User: The target is the ribosomal processing cysteine protease Prp from Oscillospiraceae, and the binder is an 80-residue minibinder.

Target sequence: MTNIKIYRDKNKNIVKAEFDGHALFSNENDIVCAALSAVSYLTANGIENVAKVNIGYETGDGYLYFVLPRDIDEDKRKKANVLLESMYLFLTDLQKQYSDCISISDLEV

Starting design: SPNEELYELILKYMERMWEEAGMSKESVVEFAMKIFKQIIEKLSEENAEAFKEILEAALEELAEGDEELEEEIKEFFESQ

The predicted pose of the binder on its target:
Amino acid sequence: MTNIKIYRDKNKNIVKAEFDGHALFSNENDIVCAALSAVSYLTANGIENVAKVNIGYETGDGYLYFVLPRDIDEDKRKKANVLLESMYLFLTDLQKQYSDCISISDLEV
Amino acid sequence: SPNEELYELILKYMERMWEEAGMSKESVVEFAMKIFKQIIEKLSEENAEAFKEILEAALEELAEGDEELEEEIKEFFESQ
């Protein structure tokens, strides 16, 4: 089970994401967990390398966490939002098909 | 099947990266291959083979019609 927390500000921008489940990046995971890890990591790296937003993030055994800075200029926020909302759509679609594997919580900061 | 469902979801995600985020297809493919290598290296042999099959199919669909990208994808998965 991977527990996902998506944090949005009052404008509904995703500003923080937390993935907690020992299955992330484990060599004994099923391919569903591998796909989750791939998209989560792609999104975090895309925000830094394509949107040019410097994010704070931490990884560990079964854990991925990232947070966006508060004052992102408008062009960078737009690109980051596309990547983050694309990730969110992937996660919700994945949860619909594998509801025993994934839990998503939508939270407000 | 899990393989078909995952293929469709991963492909849709990557299509949004290039169509909506303004990334070139080349950038999406190259970036994805770097990330996928790290994940494949951590999987069991059986799961790595299943995941590689899904990923190659998705990248080949994304790169369809671009011979240079198609060859780059083929060479990447032959080395994995």

How does this design sit on the target?

Expert: It lies across a largely hydrophobic, helical surface. On the binder's first helix, Leu6, Leu9 and Tyr13 cover a strip including target Ile31, Val39, Leu42 and Phe90, while binder Lys12 forms a salt bridge with target Asp93. The second helix runs past target Ala38 and Tyr41, and the third reaches target Ile31 and Ala34. Every structure and binding effect here is computed rather than measured.

User: Each round is compared with the parent, the best design so far. What happens to binding with P2V, I10V and M17K?

Expert: It likely drops sharply, so the parent stays. Binder Pro2 and Ile10 only graze the target, while Met17 rests on target Leu83. A charge beside that leucine could be costly, but the variant has no reliable pose, leaving the cause open.

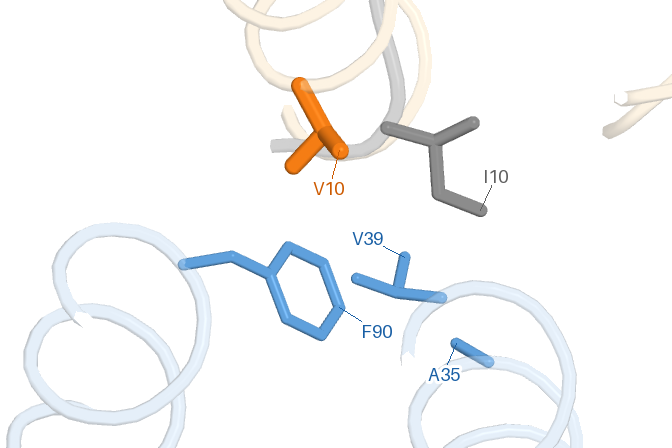
I10V laid onto the parent's pose near target Ala35, Val39 and Phe90, with the old side chain gray, the new one orange and target residues blue. The close-ups each come from a single predicted structure, whose polar contacts are dashed; the text counts only contacts that most of the models share.

User: Does the variant with Y13F, M17L and I35V bind less well than the parent?

Expert: No, it is predicted to bind better and becomes the parent. Binder Phe13 loses tyrosine's hydrogen bonds to target Thr43 but keeps the ring against target Val39, Leu42, Ser86, Met87 and Phe90. Binder Leu17 only brushes target Leu83, and binder Val35 adds target Ala38 to its neighbours Tyr41 and Leu42. No single mutation can take the credit.

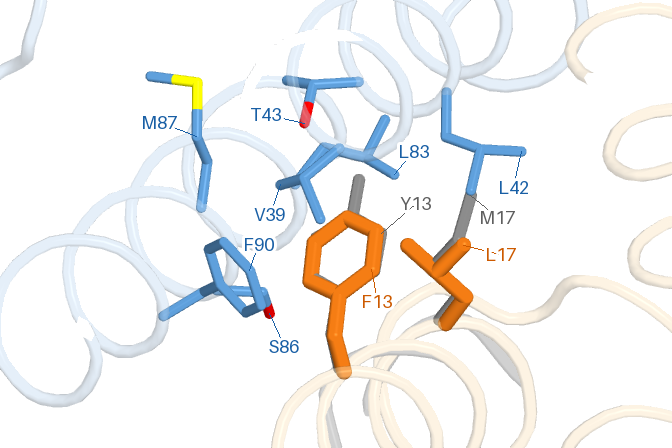
Y13F and M17L near target Val39, Leu42, Thr43, Leu83 and Phe90.

User: Which binds more tightly, the F31E variant or the parent?

Expert: The variant, by prediction, so F31E is carried forward. On the binder's second helix, Phe31 lies against target Asn49, whereas glutamate barely reaches target Leu42, Asn45 and Asn49. The contacts don't explain the gain, though a polar side chain may suit this asparagine-lined edge.

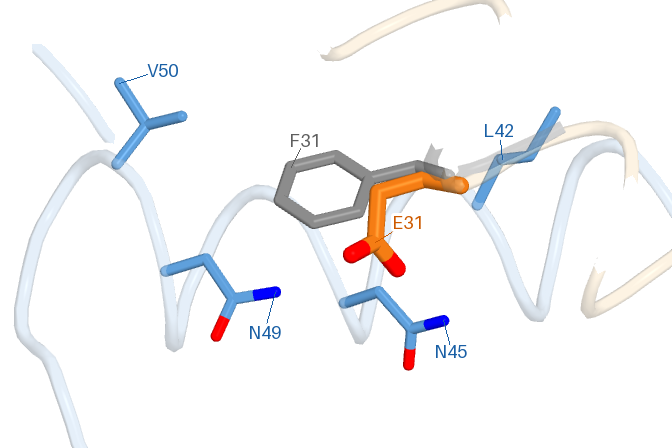
F31E beside target Leu42, Asn45, Asn49 and Val50.

User: How would F13Y with I39F change the interaction?

Expert: It likely wouldn't, and neither is kept. Binder Tyr13 regains hydrogen bonds to target Thr43 and bonds to the backbone of target Val39. Binder Phe39 adds target Tyr41 to the isoleucine's contacts, but the Lys12 salt bridge to the target disappears. Gains and losses may cancel.

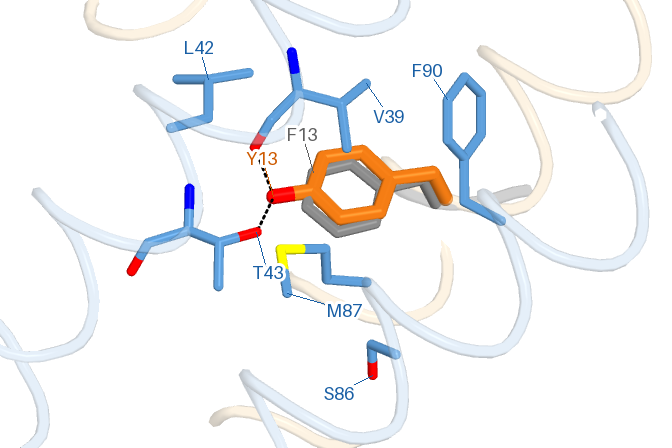
F13Y among target Val39, Leu42, Thr43 and Phe90.

User: Does binding rise after L6F?

Expert: No, it is predicted to fall steeply. Binder Leu6 nestles against target Ile31, Val32 and Tyr98. Phenylalanine keeps only the first and picks up target Ala35, while binder Ile10, Leu43 and Asn47 each lose a contact. The ring is probably too bulky and disturbs the packing around it.

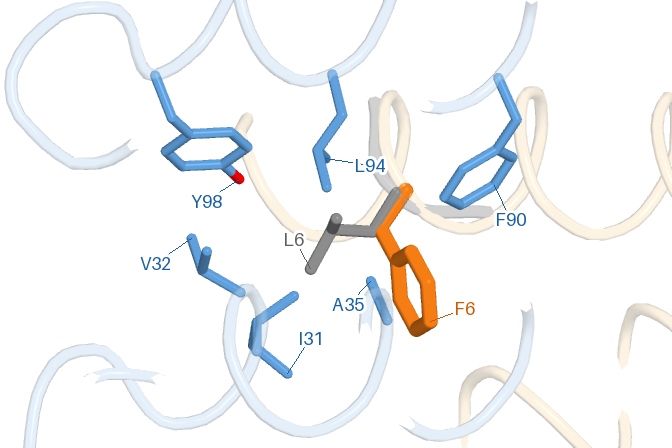
L6F near target Ile31, Val32, Ala35 and Tyr98.

User: What happens to binding with K12N and F51S?

Expert: It likely goes down. Binder Asn12 cannot replace lysine's salt bridge to target Asp93. On the third helix, binder Phe51 covers target Ala34 and Ala35, while the small, polar serine hardly touches the target. Either loss could be responsible.

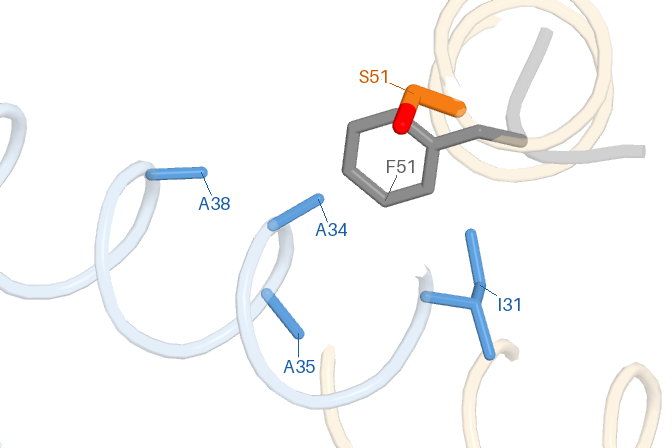
F51S facing target Ile31, Ala34, Ala35 and Ala38.

User: Does the variant with I10T and E20K bind less well than the parent?

Expert: Yes, much less well in the prediction. Binder Ile10 sits on target Ala35, but threonine merely grazes target Phe90. Binder position 20 skims target Val82 with either charge. A polar group in the hydrophobic strip is a plausible cause, although the charge reversal may contribute.

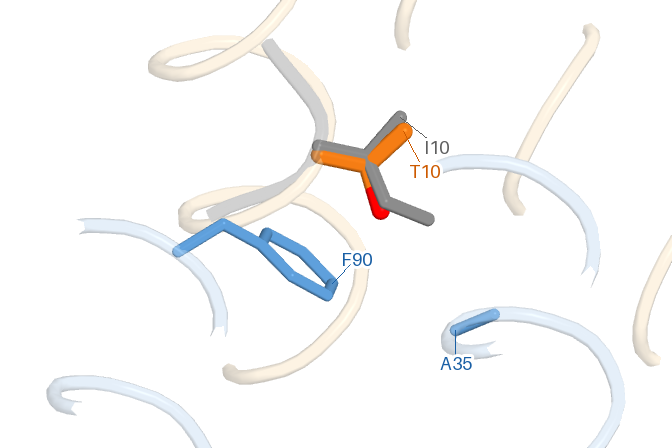
I10T near target Ala35 and Phe90.

User: Which binds more tightly, the parent or the variant with F13V and A32F?

Expert: The parent, by a wide predicted margin. The pose shifts, and binder Val13 trades the ring's whole pocket for target Leu83. Binder Phe32 keeps alanine's contact with target Leu42 and adds Val50, while binder Leu9 leaves target Asp93 and Leu94. Removing one ring and adding another may together unseat the binder.

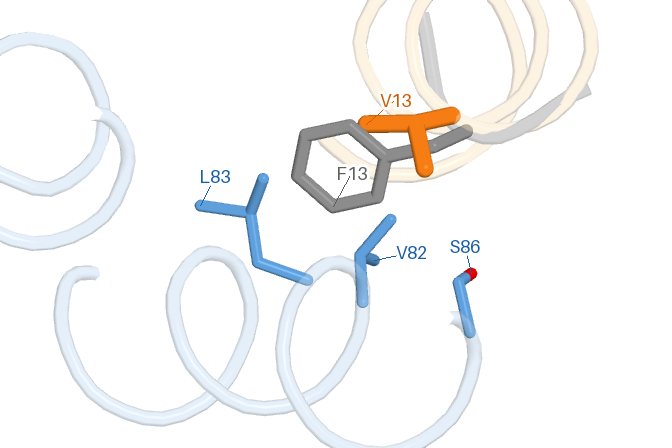
F13V near target Val82, Leu83 and Ser86, with the old binder laid onto the new pose.

User: How would I39V with N47D change the interaction?

Expert: It likely wouldn't, so the parent stays. Binder Val39 keeps isoleucine's contacts with target Ala34, Ser37 and Ala38 and adds Tyr41. Binder Asp47 rests on target Ile31 as asparagine does. These similar shapes seem to do the same jobs.

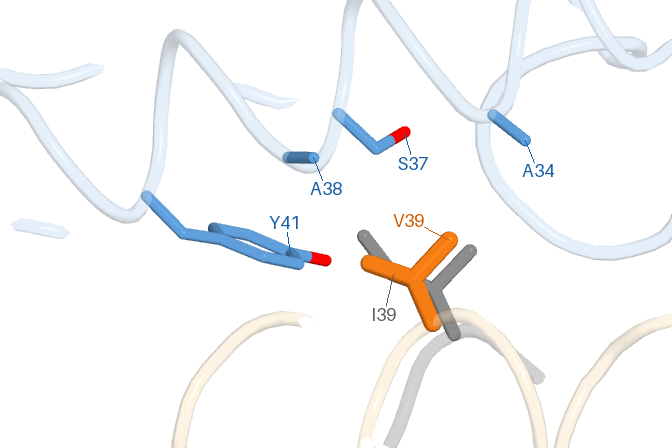
I39V against target Ala34, Ser37, Ala38 and Tyr41.

User: Does binding rise after L9I, R16W and N47L?

Expert: No, a large fall is predicted. Binder Ile9 swaps target Asp93 for Gln97, binder Trp16 adds a hydrogen bond to target Ser86, and binder Leu47 spreads onto target Asn29 and Asp30. However, binder Ile10 loses target Ala35 and binder Phe13 loses target Met87. New peripheral contacts may not repay a disturbed centre.

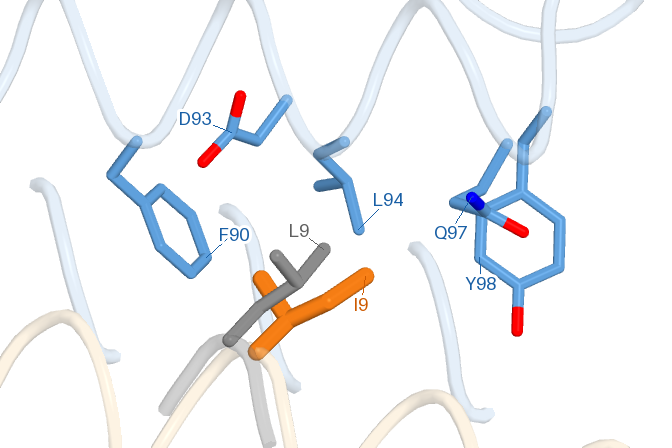
L9I beside target Phe90, Asp93, Leu94 and Gln97.

User: What happens to binding in the F13N variant?

Expert: It likely goes down. Binder Asn13 still touches target Val39 and hydrogen-bonds to target Ser86, but gives up the ring's packing on target Leu42, Met87 and Phe90. The salt bridge from binder Lys12 also goes. This lone mutation suggests that a hydrogen bond cannot substitute for filling the pocket.

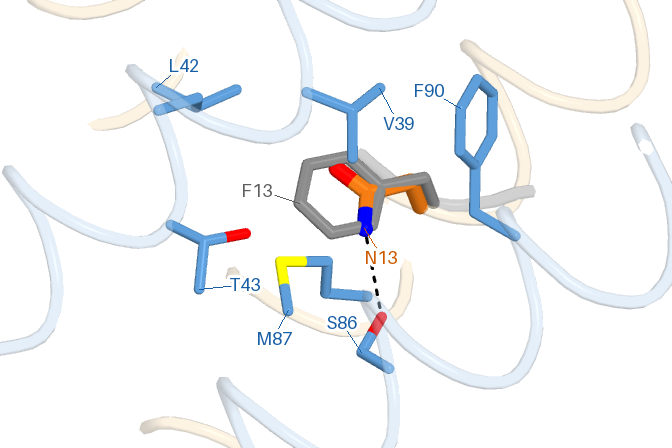
F13N among target Val39, Leu42, Ser86, Met87 and Phe90.

User: Does the variant with F13Y and Q38I bind less well than the parent?

Expert: No, it is predicted to bind better, and both mutations pass into the new parent. Binder Tyr13 keeps the ring contacts and hydrogen-bonds to target Thr43 and the Val39 backbone. Binder Ile38 leans on target Tyr41, where glutamine has no stable contact. F13Y brings no gain alongside I39F, which hints that Ile38 matters, but neither is tested alone.

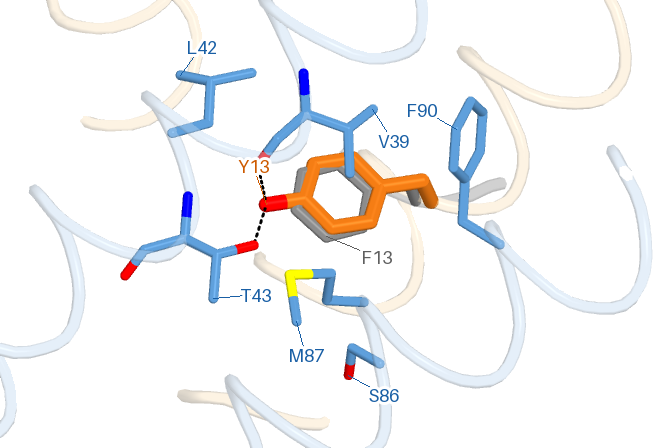
F13Y with target Val39, Leu42, Thr43, Met87 and Phe90.

User: Which binds more tightly, the parent or the variant with P2E and E41P?

Expert: Neither; they look equivalent in the prediction, and the parent stays. Binder Glu2 adds packing on target Tyr98 and keeps proline's hydrogen bond to it, which uses the backbone and so needs no particular side chain. Binder position 41 has no lasting target contact either way.

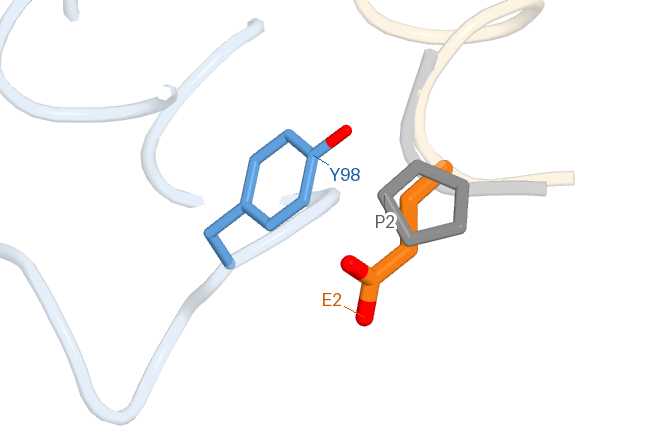
P2E beside target Tyr98.

User: How would E5R with I10L change the interaction?

Expert: It likely wouldn't, and neither is kept. Binder Arg5 lies against target Gln97, which glutamate only brushes. Binder Leu10 keeps target Ala35 and adds Phe90. Leucine preserves isoleucine's size and hydrophobicity, which may be what that site needs.

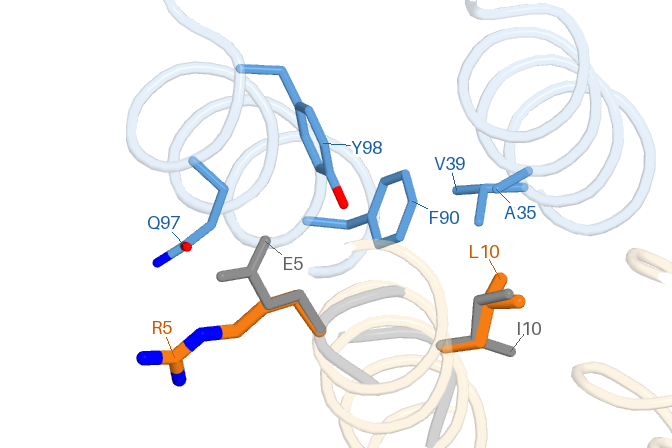
I10L and E5R near target Ala35, Val39, Phe90, Gln97 and Tyr98.

User: Does binding rise after N3P, E41P and N47D?

Expert: No, it is expected to stay flat, leaving the parent in place. Binder Pro3 loses a faint contact with target Ile31, and binder position 41 still has no steady partner. Binder Asp47 loses asparagine's hydrogen bond to target Asp30 and loosens from Ile31, suggesting that these contacts contribute little.

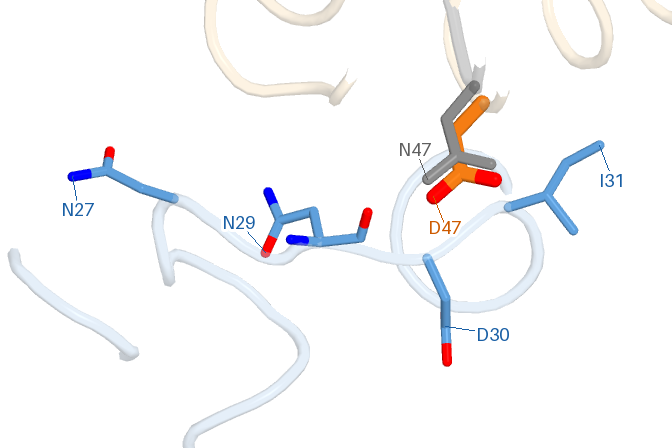
N47D near target Asn27, Asn29, Asp30 and Ile31.

User: What happens to binding with P2E and E5R?

Expert: It likely stays put, and so does the parent. Binder Glu2 again adds packing on target Tyr98, and binder Arg5 reaches target Gln97. Touching more of this rim seems to bring no benefit.

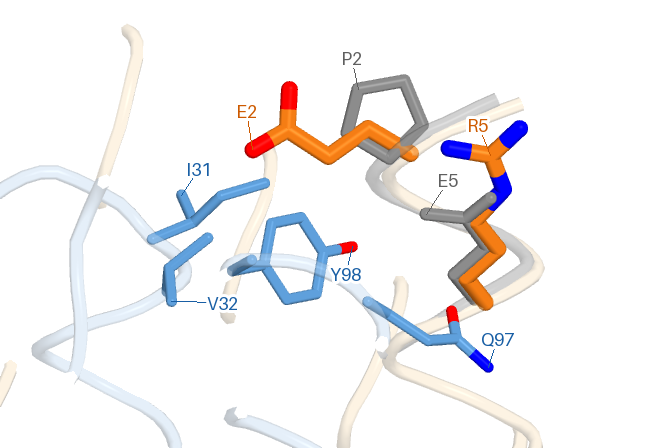
P2E and E5R near target Ile31, Val32, Gln97 and Tyr98.

User: Does the variant with I10L and N47D bind less well than the parent?

Expert: No, about as well by prediction, so it doesn't replace the parent. Binder Leu10 again adds target Phe90. Binder Asp47 trades a hydrogen bond to target Asp30 for a close approach of like charges. Any repulsion may be small or offset by the leucine.

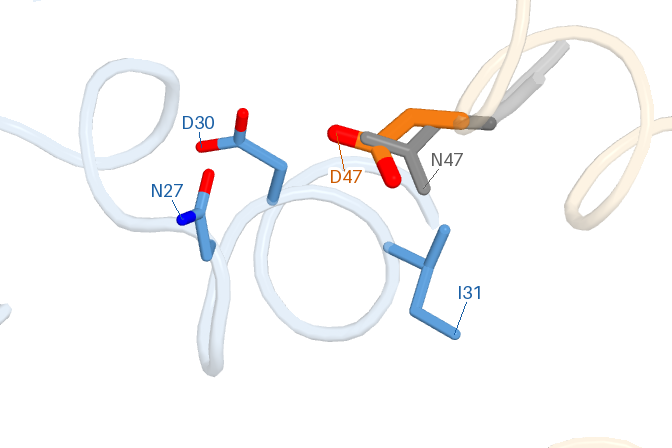
N47D beside target Asn27, Asp30 and Ile31.

User: Which binds more tightly, the parent or the variant with L6K, R16K and I54V?

Expert: The parent is predicted to be far tighter, and the variant finds no dependable pose. In the parent, binder Leu6 sits on target Ile31, Val32 and Tyr98, binder Arg16 lies on target Ser86 and Leu89, and binder Ile54 skims target Ile31. A charge in Leu6's hydrophobic site is the likeliest problem, as the other mutations are conservative, but that is an inference.

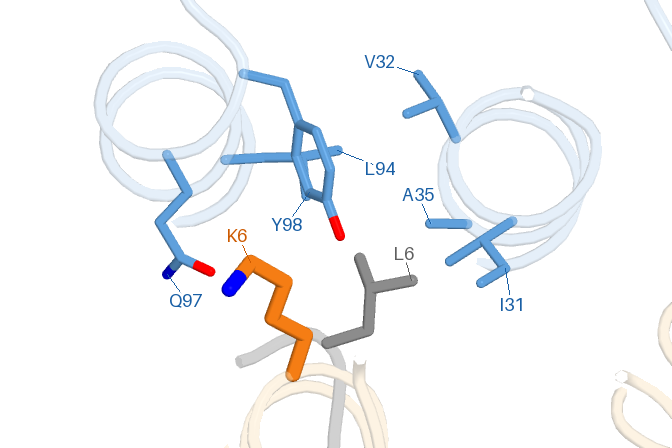
L6K near target Ile31, Val32, Ala35, Leu94 and Tyr98.

User: How would E5R with K74R change the interaction?

Expert: It likely wouldn't, so the parent stands. Binder Arg5 turns a faint contact with target Gln97 into a hydrogen bond, perhaps too exposed to water to matter. Binder position 74, on the fourth helix, has no stable target contact with either residue.

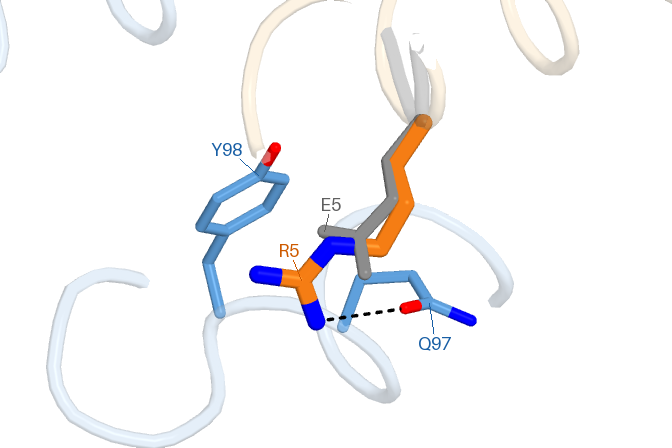
E5R beside target Gln97 and Tyr98.

User: Which design is best overall?

Expert: The parent formed by F13Y and Q38I. It differs from the start by M17L, F31E, I35V and Q38I, with binder Tyr13 restored. It has a confidently modelled interface and far better predicted binding than the start.

Final design: SPNEELYELILKYMERLWEEAGMSKESVVEEAMKVFKIIIEKLSEENAEAFKEILEAALEELAEGDEELEEEIKEFFESQ

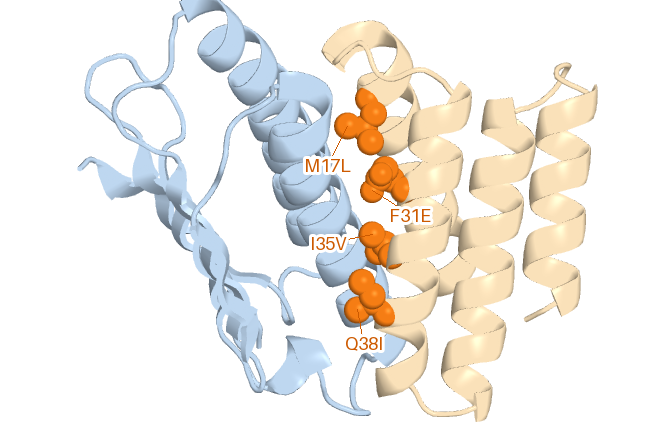
The whole final complex, with the target pale blue, the binder pale orange and side chains that differ from the start as orange spheres.

User: What does this target want from a binder?

Expert: The predictions favor a closely fitted hydrophobic face on the binder's first helix. That means leucine at position 6 against target Ile31 and Val32, isoleucine or leucine at 10 over target Ala35, and tyrosine or phenylalanine at 13 between target Val39, Leu42, Met87 and Phe90. Binder Leu9, Lys12, Arg16 and Phe51 are reasonable to keep, though none is changed on its own.

On the second helix, the best design sets binder Val35, Ile38 and Ile39 around target Tyr41. The predictions favor glutamate over phenylalanine at binder position 31, where it hydrogen-bonds to target Asn45 in the final model. Binder positions 2, 5, 41 and 74 appear tolerant.

The clearest things to avoid are a bulky ring at binder position 6 and a small polar residue at 13. Combined mutations also caution against charge at 6 or 17 and smaller side chains at 10. Extra rim contacts bring little predicted gain, and seem unable to make up for a poorly fitted hydrophobic centre.